Scientist: The target is a TetR family transcriptional regulator from Burkholderiaceae, and the site is a helical surface toward its C-terminal end.

The target sequence is: MARWEADARRRLTEAALELFTRQGFAATTTAEIAAAAGLTQRTFFRYFKDKQEVLFGSATVFRERLEQCVVEAPTALSPISAARVALIALSREIEPGRDRLSSRERIIASSPELQEREAAKVRDLSSALSGALTRRGTACSDAELIAQTMLCLFGVAYRQWLKAASKQTLEALFAVNVDDLRQMLNEDVI

The starting design, a 63-residue minibinder, is: MSKELKKKYERALIRYEIAKSLLEILNENGSEGNKEAKELIEEALDKIEDYIYILKKEIKEEQ

Predicted complex (target, then binder):
Amino acid sequence: MARWEADARRRLTEAALELFTRQGFAATTTAEIAAAAGLTQRTFFRYFKDKQEVLFGSATVFRERLEQCVVEAPTALSPISAARVALIALSREIEPGRDRLSSRERIIASSPELQEREAAKVRDLSSALSGALTRRGTACSDAELIAQTMLCLFGVAYRQWLKAASKQTLEALFAVNVDDLRQMLNEDVI
Amino acid sequence: MSKELKKKYERALIRYEIAKSLLEILNENGSEGNKEAKELIEEALDKIEDYIYILKKEIKEEQ
Repeated sequence: MARWEADARRRLTEAALELFTRQGFAATTTAEIAAAAGLTQRTFFRYFKDKQEVLFGSATVFRERLEQCVVEAPTALSPISAARVALIALSREIEPGRDRLSSRERIIASSPELQEREAAKVRDLSSALSGALTRRGTACSDAELIAQTMLCLFGVAYRQWLKAASKQTLEALFAVNVDDLRQMLNEDVI
Repeated sequence: MSKELKKKYERALIRYEIAKSLLEILNENGSEGNKEAKELIEEALDKIEDYIYILKKEIKEEQ
């Protein structure tokens, strides 16, 4: 992606998130977003099909990256370890975006329509992780359970990470939650 | 002391959230092979709930 294109997309995203936060998602128009970014509405539509795509337009890239990380994981790893390594890699990639993701989370929380789409995104991630594990040789039912379990642990860590008081990285929080699961299954809960 | 108790309480709540979510996942998948895992998670939930109750009581006594 050319540098000026990355700048334009970033400016549009930042302007949109600010407007969504200040005046609400429904009340914000694409014309307002473009103007606030110092760009045209035509430029907005070059990067985003509509204003929802500011929040969800990277979902396909995110899903494909997760799949790639699972496929690239060392072949000797167990299915759980392959999923863990992939989610660690993903956590490192999204770490720099914490402030933007925190704003995104608050905006989604304010709208049932956006919450429904976020839930669908999470289900798509679970299917993608399960599919990647199946391609590595894991039985379908095991892959589904592992994917749902690991994404549950990741999701809890993600919500912890987005809270303002937390100083820990997403990777560190995810590692703690994985260890908690191990302790629960070994009857060492407390 | 109160700060330490609050940290223990918050971590116990996180473990509760994880255990409850995992039990829901295991119930929805309906596999006979999940029975042992469900029993372990249910036992963990019981222990976590008891621990949370104790921590709540101790936090109240310090306030």

How do they meet?

Colleague: Every structure and binding outcome here is computed, not measured. Two binder helices cover a hydrophobic patch that includes the target's Leu153, Val156, Met184 and Leu185, bordered by its charged Arg159, Asp180 and Glu187. Each trial edits the best design so far, the working design.

Scientist: How does changing leucine 40 to lysine affect affinity?

Colleague: It is predicted to raise it greatly, and the edit is kept. On helix 2, the leucine lies against the target's Leu185 and Glu187. Lysine still touches Leu185 and adds a hydrogen bond to its backbone, while binder Ile41 gains contact with target Met184 and Leu185. A carbon stem with a polar tip seems to suit this edge of the patch.

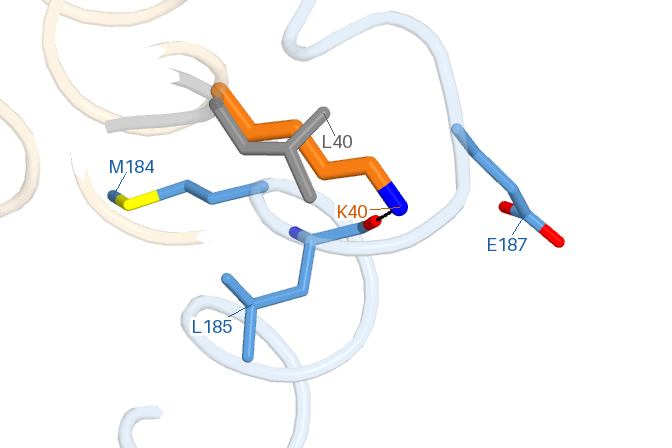
Leucine 40 to lysine beside target Met184, Leu185 and Glu187, with the old side chain gray, the new one orange and target residues blue. In every panel, a dashed line is a polar contact in that particular model; a bond that most other predictions lack is treated as absent in the text.

Scientist: Is serine 21 to glycine predicted to strengthen or weaken binding?

Colleague: Neither; predicted binding stays about the same, so serine stays. Either residue on helix 1 only grazes target Cys152, which suggests the hydroxyl contributes little. Binder Arg15 picks up contact with target Met184 without evident benefit.

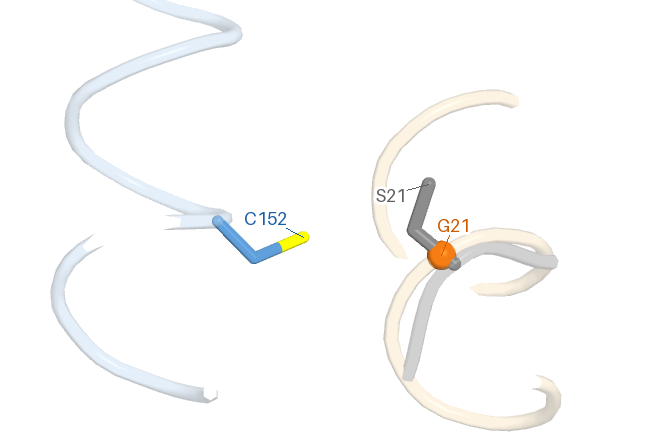
Serine 21 to glycine, with target Cys152.

Scientist: Does isoleucine 18 to histidine undermine what the working design does well?

Colleague: Yes, severely in the prediction. From helix 1, Ile18 nestles among the target's Leu153, Val156, Asn177 and Met184. The histidine variant has no reliable modelled placement, so its contacts are unknown. A polar ring plausibly fits poorly in this largely greasy spot.

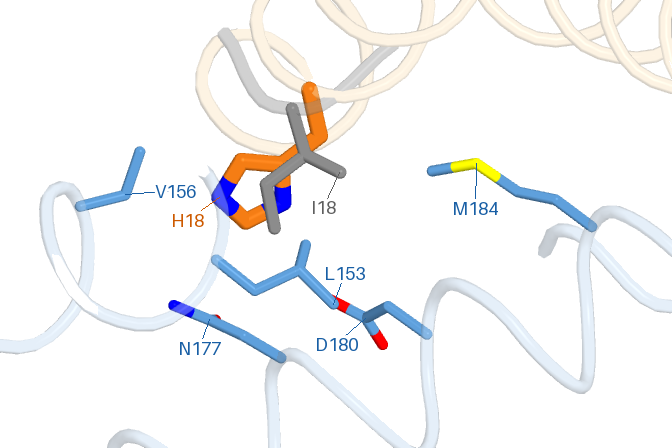
Isoleucine 18 to histidine, with target Leu153, Val156, Asn177, Asp180 and Met184.

Scientist: Is the arginine 15 to leucine variant worse at binding than the working design?

Colleague: Yes, it is predicted to be far worse. Arg15, on helix 1, forms a salt bridge with target Asp180 and a hydrogen bond to target Gln183. Leucine touches Asp180 but makes neither bond, and binder Ile41 loses target Met184. The cost may come from putting an uncharged, oily group beside an acid.

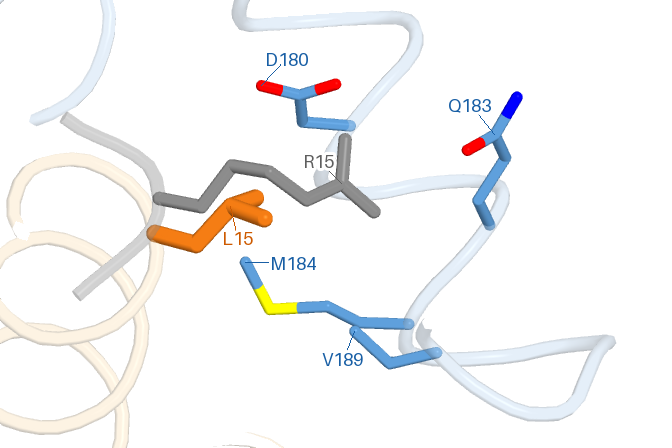
Arginine 15 to leucine, with target Asp180, Gln183, Met184 and Val189.

Scientist: Is binding impaired by alanine 44 to valine?

Colleague: Yes, predicted binding is badly impaired. Both residues reach from helix 2 to the target's Met184 and Val189. With valine, however, binder Ala19 loses Met184, and binder Ile41 loses both Met184 and target Leu185. The extra bulk probably props its neighbors off the surface.

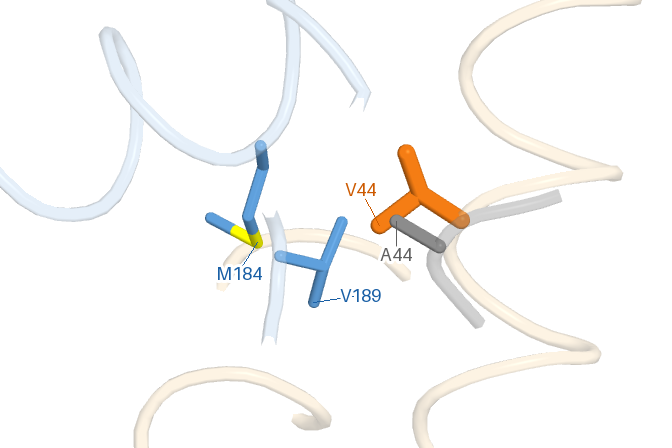
Alanine 44 to valine, with target Met184 and Val189.

Scientist: What does alanine 19 to glutamate do to affinity?

Colleague: It is expected to lower it sharply. Ala19, on helix 1, rests against target Met184, and the variant cannot be placed with confidence. A longer, charged side chain is probably hard to accommodate against that methionine.

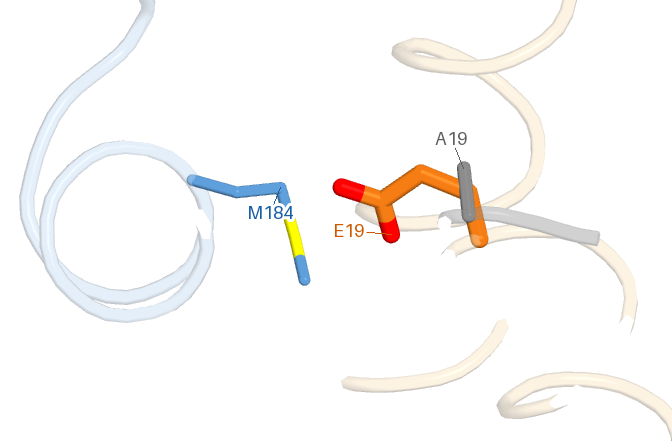
Alanine 19 to glutamate, with target Met184.

Scientist: Should glutamate 17 to tryptophan strengthen or weaken binding?

Colleague: It is predicted to weaken it greatly. Tryptophan preserves this helix 1 position's contact with target Val156 but gives up the salt bridge to target Arg159. Binder Leu26 gains target Leu145, while binder Leu22 loses target Leu181. Added hydrophobic surface apparently cannot replace the charge pair.

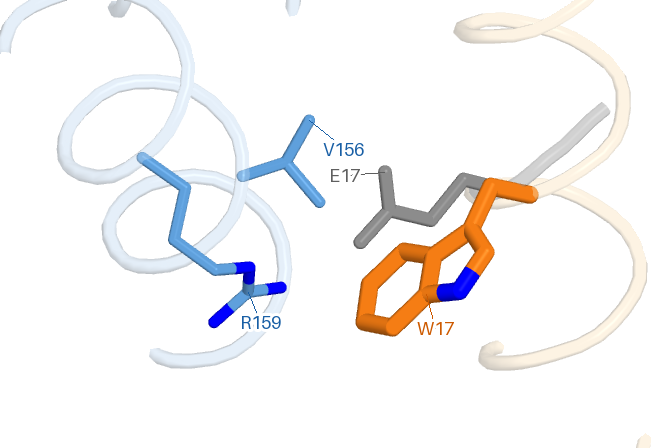
Glutamate 17 to tryptophan, with target Val156 and Arg159.

Scientist: Does arginine 15 to lysine undermine the working design?

Colleague: No, it builds on it, improving predicted binding, and is carried forward. Lysine lies against target Asp180, though arginine's salt bridge and its hydrogen bond to target Gln183 are gone. The contacts don't explain the gain. Since leucine loses the same bonds and fares badly, positive charge may matter more here than those particular bonds.

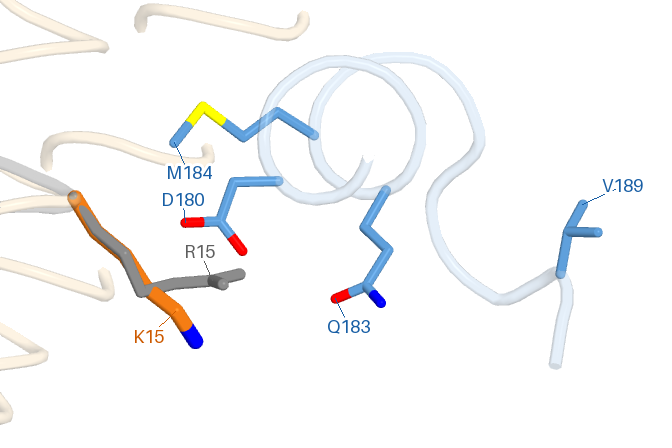
Arginine 15 to lysine, with target Asp180, Gln183, Met184 and Val189.

Scientist: Does glutamate 43 to glutamine make a worse binder?

Colleague: No, it is predicted to be equivalent, and glutamate stays. On helix 2, Glu43 sits near the like charge of target Glu187, which neutral glutamine merely brushes. Any repulsion there seems to cost little.

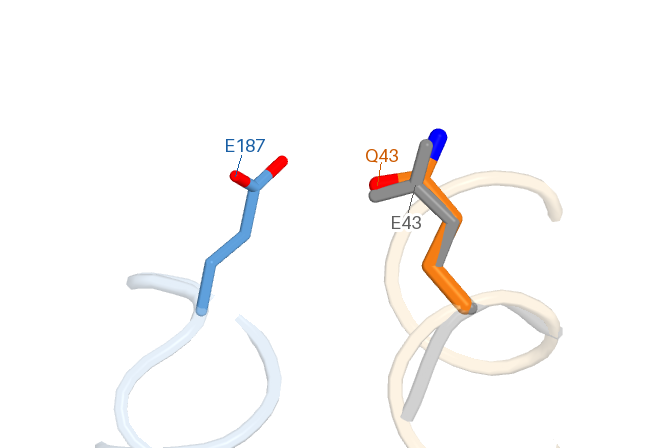
Glutamate 43 to glutamine, with target Glu187.

Scientist: Does leucine 26 to aspartate impair binding?

Colleague: Yes, heavily in the prediction. Leu26, on helix 1, leans on target Leu145, whereas aspartate finds no lasting partner. Binder Leu22 gains target Cys152, but binder Ile25 loses it, binder Asn29 loses its hydrogen bond to target Gln148, and binder Ile41 loses target Met184. A charge at this hydrophobic contact appears to unsettle the wider interface.

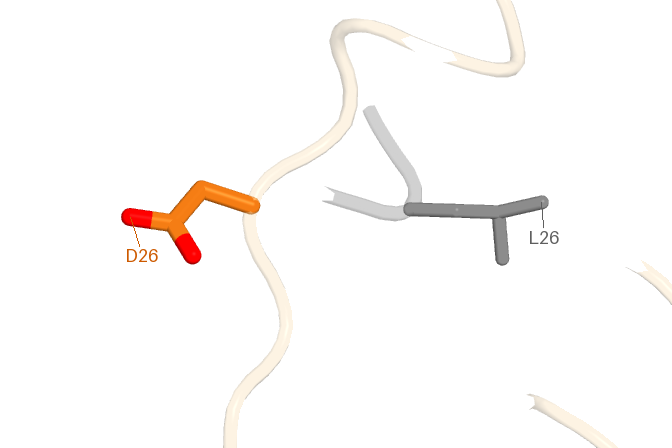
Leucine 26 to aspartate, with the old binder laid onto the new pose and no target residue near enough to draw.

Scientist: How does isoleucine 25 to tyrosine change affinity?

Colleague: Predicted affinity falls steeply. Ile25, on helix 1, meets the target's Gln148 and Cys152; tyrosine meets its Leu145 and Gln148, leaving Cys152 to binder Leu22. Again binder Asn29 loses its hydrogen bond and binder Ile41 loses target Met184. The large ring may shift how the binder sits.

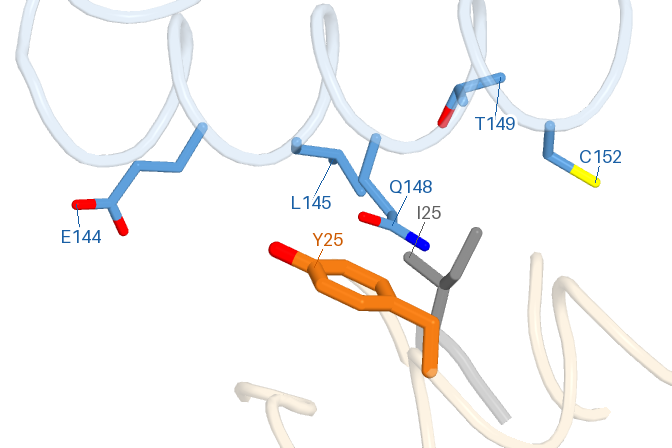
Isoleucine 25 to tyrosine, with target Glu144, Leu145, Gln148, Thr149 and Cys152.

Scientist: Is alanine 44 to lysine expected to strengthen or weaken binding?

Colleague: It is expected to weaken it greatly. Both residues touch target Met184, so the contacts offer no explanation. Together with the valine result, this suggests room for only a small side chain.

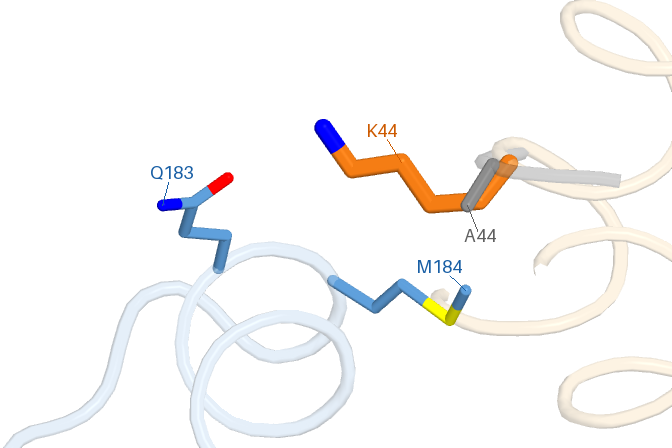
Alanine 44 to lysine, with target Gln183 and Met184.

Scientist: Does leucine 22 to valine undercut the working design?

Colleague: No, it improves predicted binding and joins the working design. On helix 1, leucine touches the target's Thr149 and Leu181, and valine retains only Leu181. Binder Ile14 gains target Val156, and binder Glu43 is no longer close to target Glu187. The shorter side chain may let the helices settle more comfortably.

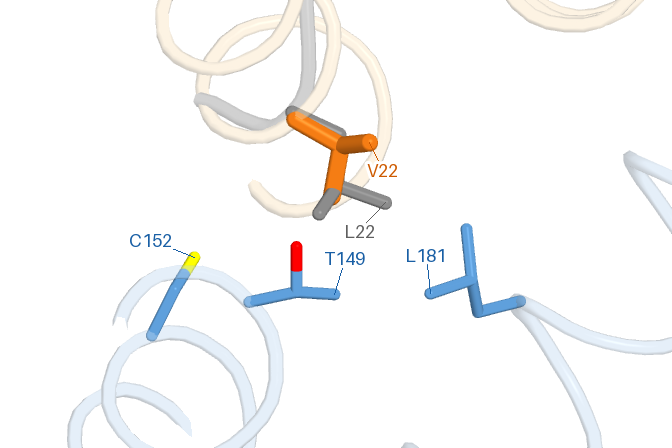
Leucine 22 to valine, with target Thr149, Cys152 and Leu181.

Scientist: Is the lysine 40 to tyrosine variant a worse binder?

Colleague: Yes, far worse by prediction, with no trustworthy bound arrangement. Lys40 both touches target Leu185 and hydrogen bonds to its backbone. A rigid ring probably cannot reproduce that flexible reach.

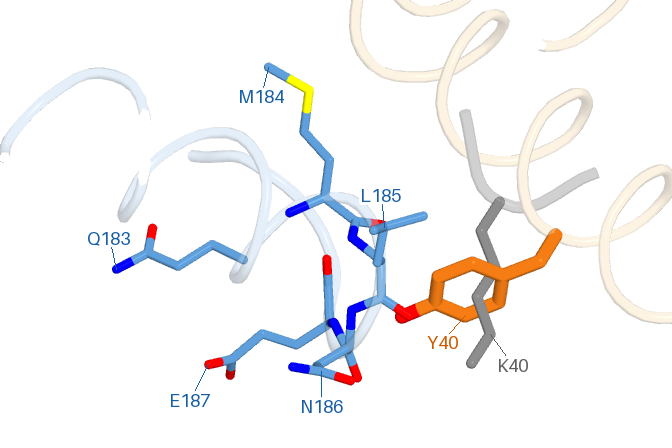
Lysine 40 to tyrosine, with the variant laid onto the earlier design's pose beside target Gln183 through Glu187.

Scientist: Is binding impaired by glutamate 28 to isoleucine?

Colleague: No, predicted binding is preserved, and the working design stays as it is. Glu28, on helix 1, only skims target Gln148, and isoleucine makes no consistent contact. The position seems peripheral.

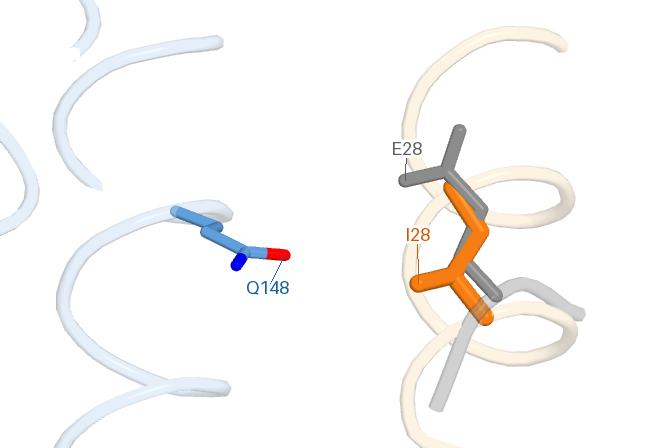
Glutamate 28 to isoleucine, with target Gln148.

Scientist: How does alanine 37 to tryptophan affect affinity?

Colleague: It is predicted to lower it greatly. Ala37, on helix 2, just reaches target Leu185, and the variant's placement is uncertain. Tryptophan may simply be too large, since a light contact need not mean spare room.

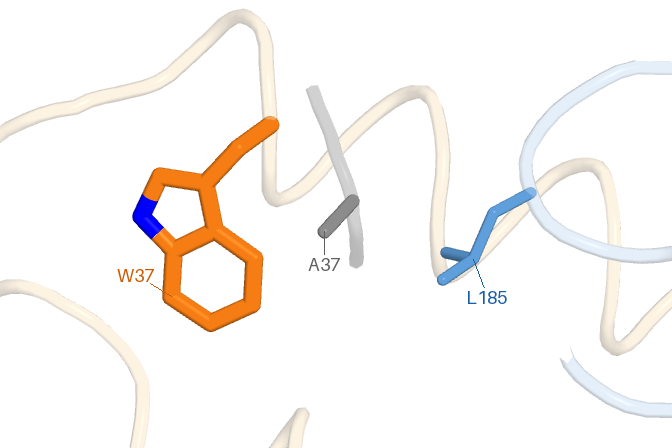
Alanine 37 to tryptophan, with the variant laid onto the earlier design's pose beside target Leu185.

Scientist: Which design comes out best overall?

Colleague: The one combining leucine 40 to lysine, arginine 15 to lysine and leucine 22 to valine. It has a confidently modelled interface and is predicted to bind far better than the start.

Its sequence is: MSKELKKKYERALIKYEIAKSVLEILNENGSEGNKEAKEKIEEALDKIEDYIYILKKEIKEEQ

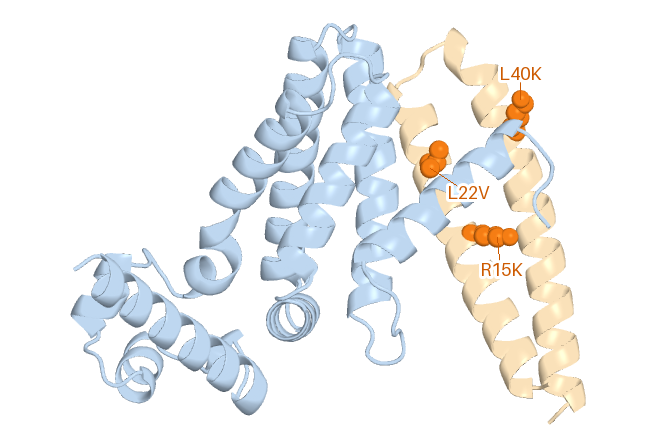
The whole final complex, with the target pale blue, the binder pale orange and side chains that differ from the start as orange spheres.

Scientist: So what does this target want from a binder?

Colleague: The predictions favor aliphatic side chains along helix 1: Ile18 against the target's Leu153, Val156 and Met184, a compact Val22 on its Leu181, Ile25 on its Cys152, and Leu26 on its Leu145. They favor small residues at binder positions 19 and 44, against target Met184, with binder Ile41 lying alongside.

Around that core, they favor binder Glu17 paired with target Arg159, binder Lys15 beside target Asp180, and binder Lys40 reaching the backbone of target Leu185. Binder Arg11 and Asn29 also bond to the target's Asp180 and Gln148, respectively, though no trial tests them directly. The edits at binder positions 21, 28 and 43 matter little. The predictions argue against bulk at 25, 37 and 44, polar or charged replacements at 18, 19 and 26, and hydrophobic or aromatic residues in place of the charges at 15, 17 and 40.